# Mutating a minibinder against a Salegentibacter heavy-metal-associated domain

The target is a heavy-metal-associated domain-containing protein from Salegentibacter.

Target sequence: MKANIIVKNLKNNGAAQMILKKVSVIPGLSEINIDTERSKISFNYQSDDAVFSLLNTLKNLGHPYIATRRSMAARLNNELLT

Starting binder: QSVAQSARKIIRRVQKEYGLSVPEELVSSPSNSPVMTALVLLIILVLKSKKISEDRKEQVIQALDFFYDQLEEEMQ

Modelled complex:
Amino acid sequence: MKANIIVKNLKNNGAAQMILKKVSVIPGLSEINIDTERSKISFNYQSDDAVFSLLNTLKNLGHPYIATRRSMAARLNNELLT
Amino acid sequence: QSVAQSARKIIRRVQKEYGLSVPEELVSSPSNSPVMTALVLLIILVLKSKKISEDRKEQVIQALDFFYDQLEEEMQ
């Protein structure tokens, strides 16, 4: 399964190299590409465990995944209904 | 392996780990929209839980948001 994510604070090649170093050891991730100009990480994942590990690693490095506005809007809507 | 199957697996793991429950007919649905609804309901339950630390809530919710966004993109 292929995915692209936008992450916070991906400003330079140094950040990209640290991210690549830390995430390349995660089992079930492959084809990892980092686009610093777009703050985008592209990857293949084979399981939900691989995604969970990736997103948590990114958060701990200071580069958390940025959820889309539609996902956030849907969550806020349901919170108001409960 | 599909995005929906991966999403169902993370929903069930979060339910088991924290004793949370969303309607199974949503989780088991062959369509993306009911599974996306299950993800949103589970996010709300995680946010309201008093037994999950705030740091752990953030970790779980970012993963649920990821699968919601993937399923939504698949429907476009």

All structures and binding effects here are computed predictions that would need testing at the bench.

## 1. K9R, I10K, E58A, Y68F

The starting binder is the first parent sequence. Its I10 rests on target D48, which K9 grazes; E58 meets target K59, and Y68 lies against target S71 and A74. Together the mutations are predicted to be very harmful. No reliable pose emerges, leaving the cause unresolved.

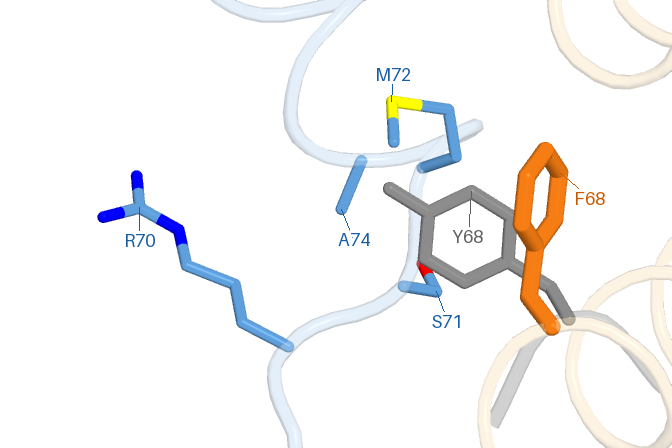
Binder Y68F near target R70, S71, M72 and A74, with the old side chain gray, the new one orange and target residues blue. Each close-up shows one of several predicted models, with close polar atoms joined by dashes; the text goes by what most predictions agree on, which may be fewer bonds.

## 2. R13K

In the binder's first helix, R13 forms salt bridges with target D48 and D49. Lysine is predicted to be beneficial, and this variant becomes the parent sequence. Both bridges persist, while binder Q59 gains target F52 and binder Q62 loses its packing against target K59. These small differences do not clearly explain the gain.

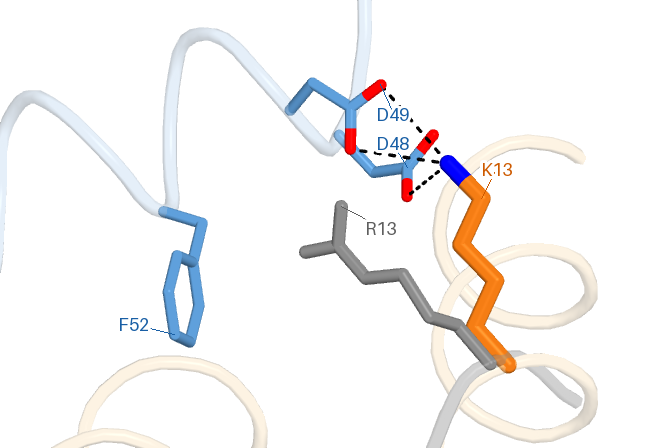
Binder R13K with target D48, D49 and F52.

## 3. V3A, I43E

Binder V3 touches target M1, and I43, in the third helix, leans on target R75. The pair is predicted to be harmful. The binder shifts, both new residues only graze the target, and E43 forms no salt bridge with target R75. Lost hydrophobic packing may be the cost.

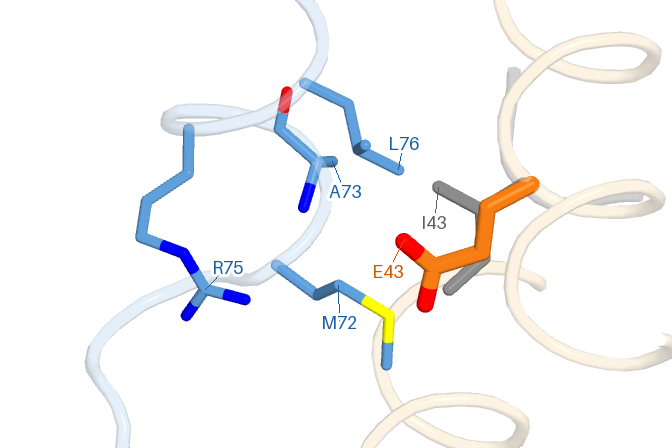
Binder I43E with target M72, A73, R75 and L76.

## 4. V3Y, L47V

Binder V3 sits against target M1, while L47 brushes target R75 and E79. This variant is predicted to be strongly deleterious. Y3 adds a hydrogen bond to the backbone of target K2, but V47 has no lasting contact. Binder Q62 also loses its hydrogen bond to the backbone of target L55, suggesting a disturbance beyond the mutated sites.

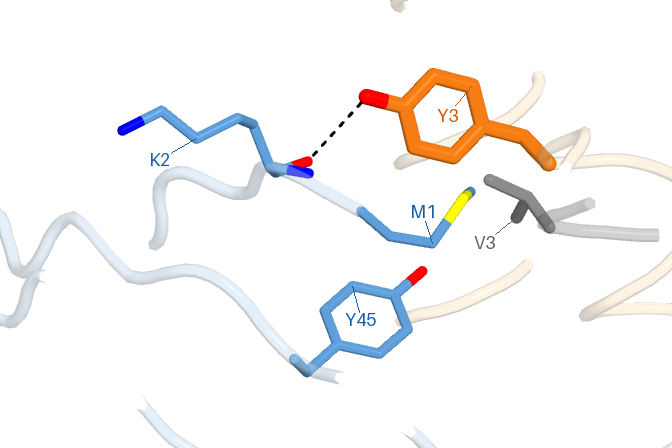
Binder V3Y with target M1, K2 and Y45.

## 5. K9R, Q59A, D65R, F66L

Binder K9 grazes target D48. In the fourth helix, Q59 meets target F52 and N56, D65 pairs with target R75, and F66 nestles among target A3, I5, F43, Y45, V51, L55 and Y65. The combination is predicted to be very harmful and gives no trustworthy pose. Leucine may underfill the hydrophobic pocket, and R65 may repel target R75, but neither effect is isolated.

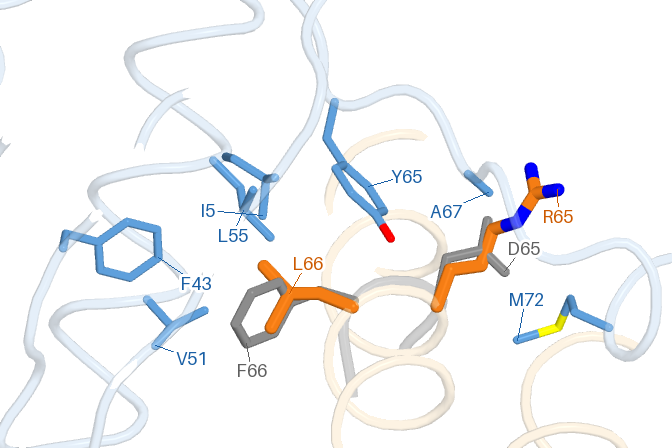
Binder F66L and D65R with target I5, F43, V51, L55, Y65, A67 and M72.

## 6. A63R, E72N

Binder A63 lies against target F52, and E72 forms a salt bridge with target R70. The prediction is deleterious. R63 reaches target D48 and D49, but N72 loses steady contact, and binder Q59 and Q62 give up interactions along the target helix. The new salt bridges apparently cannot offset these losses.

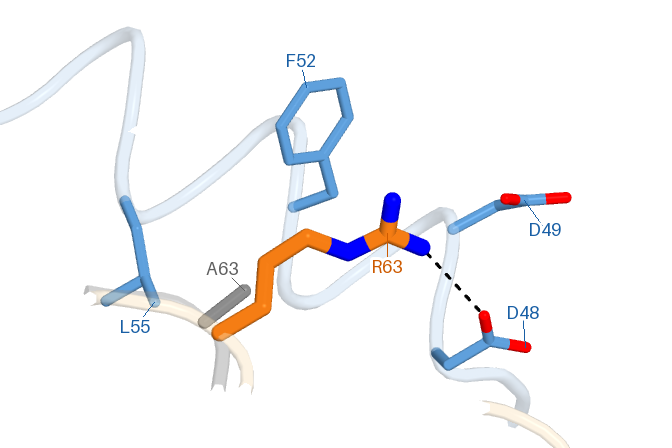
Binder A63R with target D48, D49, F52 and L55.

## 7. S6A, Q59Y

Binder S6 skims target M1, Y45 and D48; Q59 rests on target F52 and N56. Changing both is predicted to be very harmful. Y59 keeps the same partners, but the binder moves, separating its I10 from target D48 and its I43 from target R75. The ring may be too bulky here, though S6A could contribute.

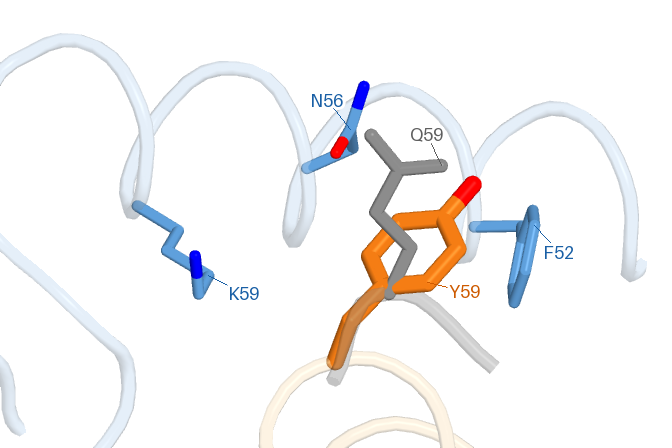
Binder Q59Y with target F52, N56 and K59.

## 8. L47E, K48R, F66I, F67S

Binder L47 lightly touches target R75 and E79, and K48 grazes target T82. F66 fills the hydrophobic pocket, with F67 beside it on target Y45, D48 and V51. The set is predicted to be strongly deleterious, and no dependable pose is found. Removing both rings plausibly strips the interface of its nonpolar core.

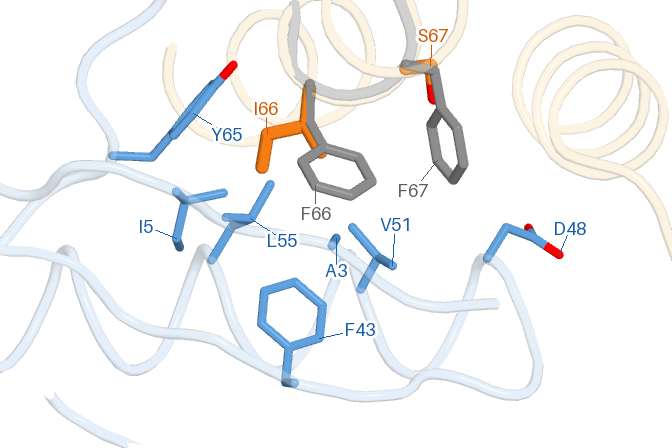
Binder F66I and F67S, overlaid on the parent sequence's pose, with target A3, I5, F43, D48, V51, L55 and Y65.

## 9. V3L, Q62E, Y68L, E72Y

Binder V3 touches target M1, Q62 hydrogen-bonds to the backbone of target L55, Y68 meets target S71, and E72 pairs with target R70. These mutations are predicted to be very harmful. The pose shifts, with L68 and Y72 settling on target R69. Glutamate at 62 lacks glutamine's amide donor, and losing that hydrogen bond along with the salt bridge may explain the decline.

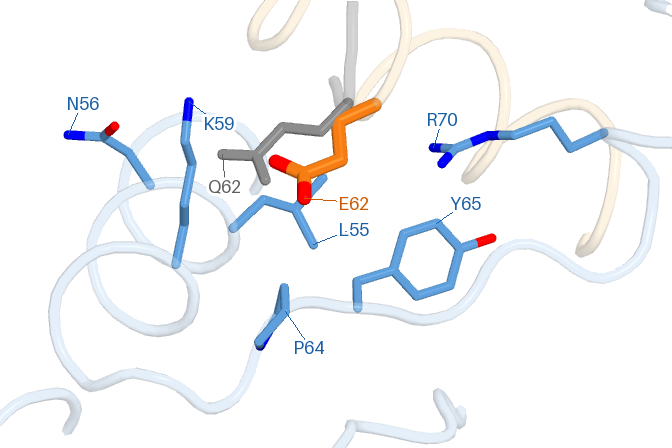
Binder Q62E with target L55, N56, K59, P64, Y65 and R70.

## 10. S6F, D69E

Binder S6 makes only glancing contact around target Y45, while D69 hydrogen-bonds to target Y65 and T68. The pair is predicted to be helpful and joins the parent sequence. In a shifted pose, F6 covers target M1, Y45, Q46 and S47. E69 keeps its hydrogen bonds and also reaches target A67 and the backbone of target R69. Greater reach at either site may outweigh the contacts lost by the binder's third helix.

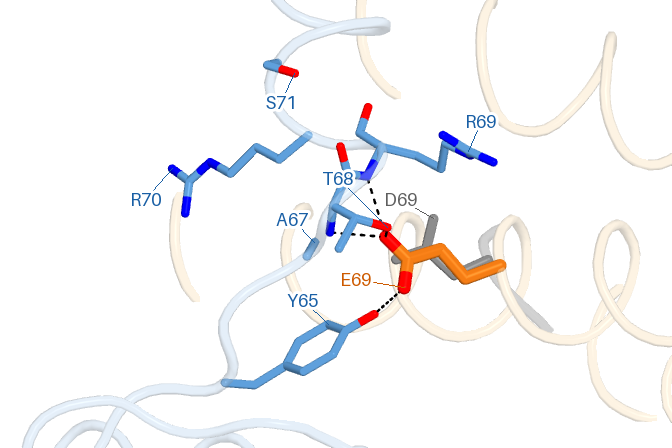
Binder D69E with target Y65, A67, T68, R69, R70 and S71.

## 11. I10S, Y68L

Binder I10 rests on target D48, and Y68 now just brushes target M72. The variant is predicted to be neutral, so the parent sequence stays. S10 only grazes target D48, and L68 has no lasting partner. Neither original side chain seems essential in this pose.

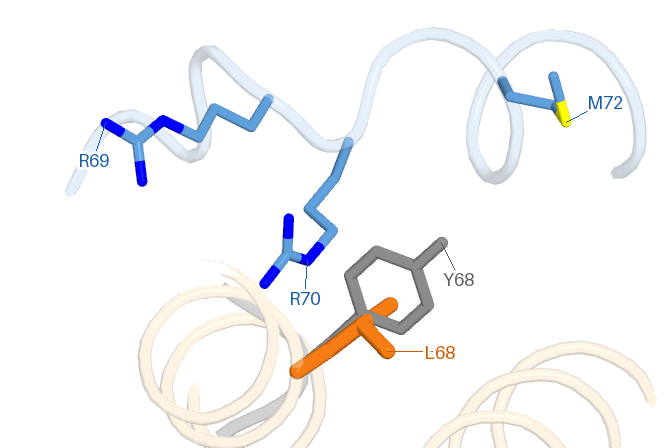
Binder Y68L with target R69, R70 and M72.

## 12. P30S

Binder P30 lies in a loop with no stable target contact. Serine is predicted to be harmless, but offers no gain and is not kept. It makes no steady contact either, which probably explains the tolerance.

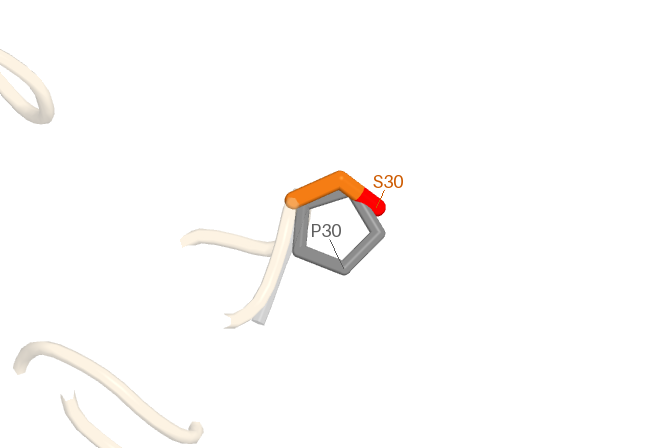
Binder P30S, with no target residue near enough to draw.

## 13. T37D, I43G, K48R, D65A

Binder T37 has no steady partner, I43 meets target A73, K48 meets target L81, and D65 now only skims target Y65, A67, R70 and A73. The combination is predicted to be beneficial and becomes the parent sequence. D37 forms a salt bridge with target R75, R48 lies on target L80, and binder V40 and I44 gain target R75 and E79, respectively. G43 and A65 make little contact; their small size may let the target's C-terminal helix settle closer.

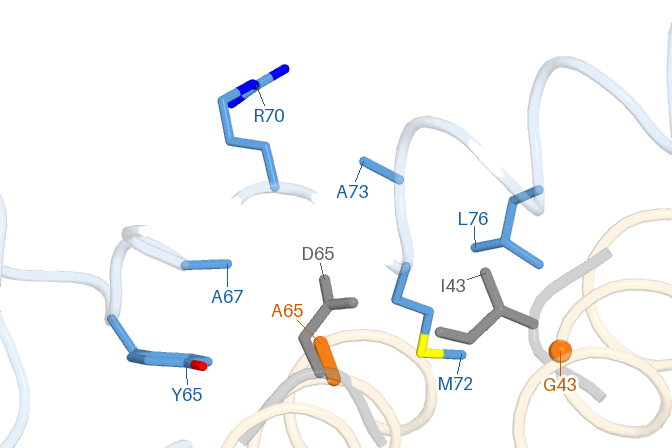
Binder D65A and I43G with target Y65, A67, R70, M72, A73 and L76.

## 14. V27I, Q62D, A63P, E69D

Binder V27 has no steady contact, Q62 hydrogen-bonds to target L55 and N56, A63 touches target F52, and E69 grips the target's Y65–R69 loop. This set is predicted to be deleterious. D62 trades its hydrogen bonds for a salt bridge with target K59, which binder D55 and E58 lose. D69 retains only target Y65. The shorter side chains may be responsible, and proline could also distort the helix.

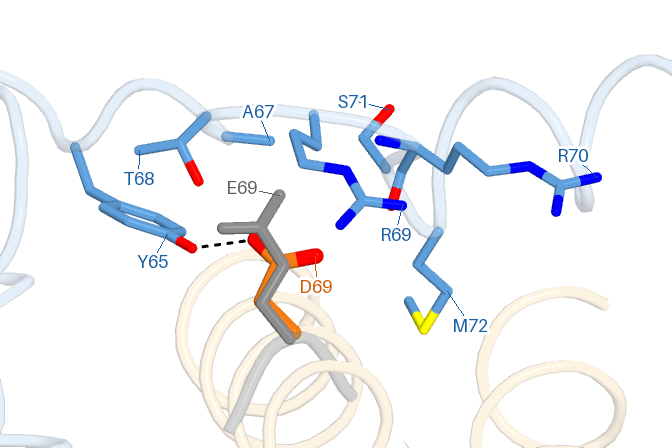
Binder E69D with target Y65, A67, T68, R69, R70, S71 and M72.

## 15. F6L, R48L, E58Q, Q62Y

Binder F6 covers target Y45, Q46 and S47, R48 touches target L80, E58 pairs with target K59, and Q62 bonds to target L55 and N56. The result is predicted to be very harmful. Both leucines still pack, but Q58 cannot form the salt bridge, and Y62 abandons the hydrogen bonds to lie on target K59 and P64. These polar losses are a plausible cause.

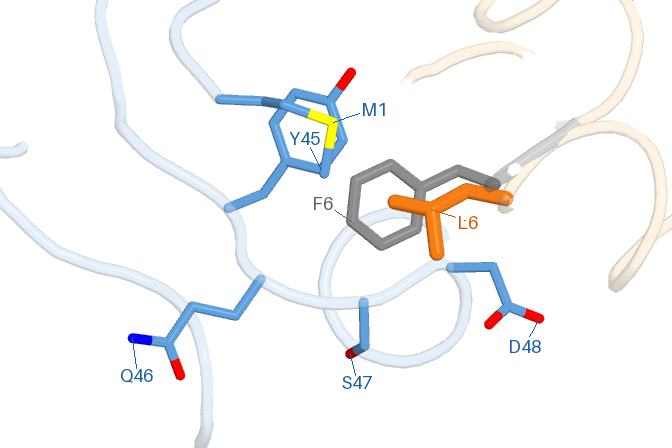
Binder F6L with target M1, Y45, Q46, S47 and D48.

## 16. K13R, G43L, A65I, E72W

Binder K13 bridges target D48 and D49, G43 grazes target L76, and A65 skims target Y65 and M72. E72 pairs with target R69 and hydrogen-bonds to target S71. The mutations are predicted to be harmful. R13 keeps the bridges, and L43 and I65 pack more, but W72 loses both polar links. Binder R48, L64 and Y68 also lose interactions, perhaps because added bulk displaces the target's C-terminal helix.

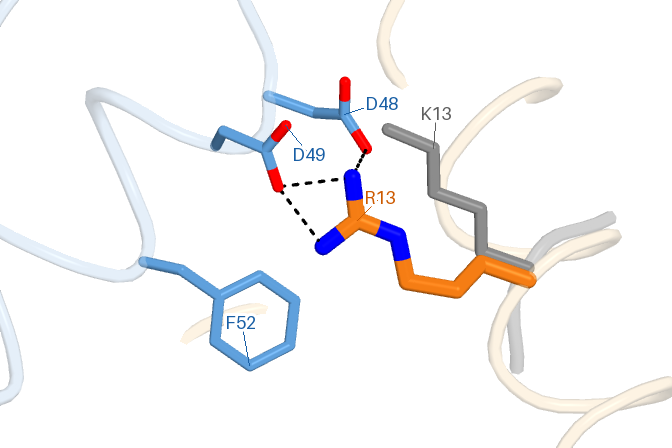
Binder K13R with target D48, D49 and F52.

## What the predictions favor

The best design is variant 13, carrying S6F, R13K, T37D, I43G, K48R, D65A and D69E. It is predicted to be far better than the starting binder, with a confidently modelled interface.

Final binder: QSVAQFARKIIRKVQKEYGLSVPEELVSSPSNSPVMDALVLLGILVLRSKKISEDRKEQVIQALAFFYEQLEEEMQ

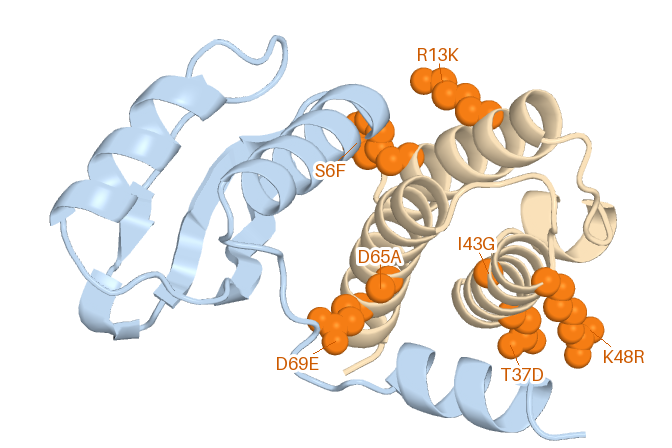
The final complex, with the target pale blue, the binder pale orange and side chains that differ from the start as orange spheres.

The predictions favor an aromatic core on the binder's fourth helix: F66 in the pocket lined by target I5, F43, V51 and L55, and F67 beside it. Binder F6 extends this packing over target Y45–S47, and a small A63 fits against target F52.

Around that core, they favor complementary charge: binder K13 for target D48 and D49, binder D55 and E58 for target K59, binder D37 for target R75, and binder E72 for target R69. Binder Q62 supplies an amide for the backbone of target L55, and binder E69 has the length to hydrogen-bond along the target's Y65–R69 loop. Small residues at binder 43 and 65 appear to suit the target's C-terminal helix.

Only R13K and P30S are tested alone, so most preferences are inferred from combinations. On that evidence, the predictions argue against replacing binder F66 or Q62, removing the charge at binder 58 or 72, or placing a bulky ring at binder 59.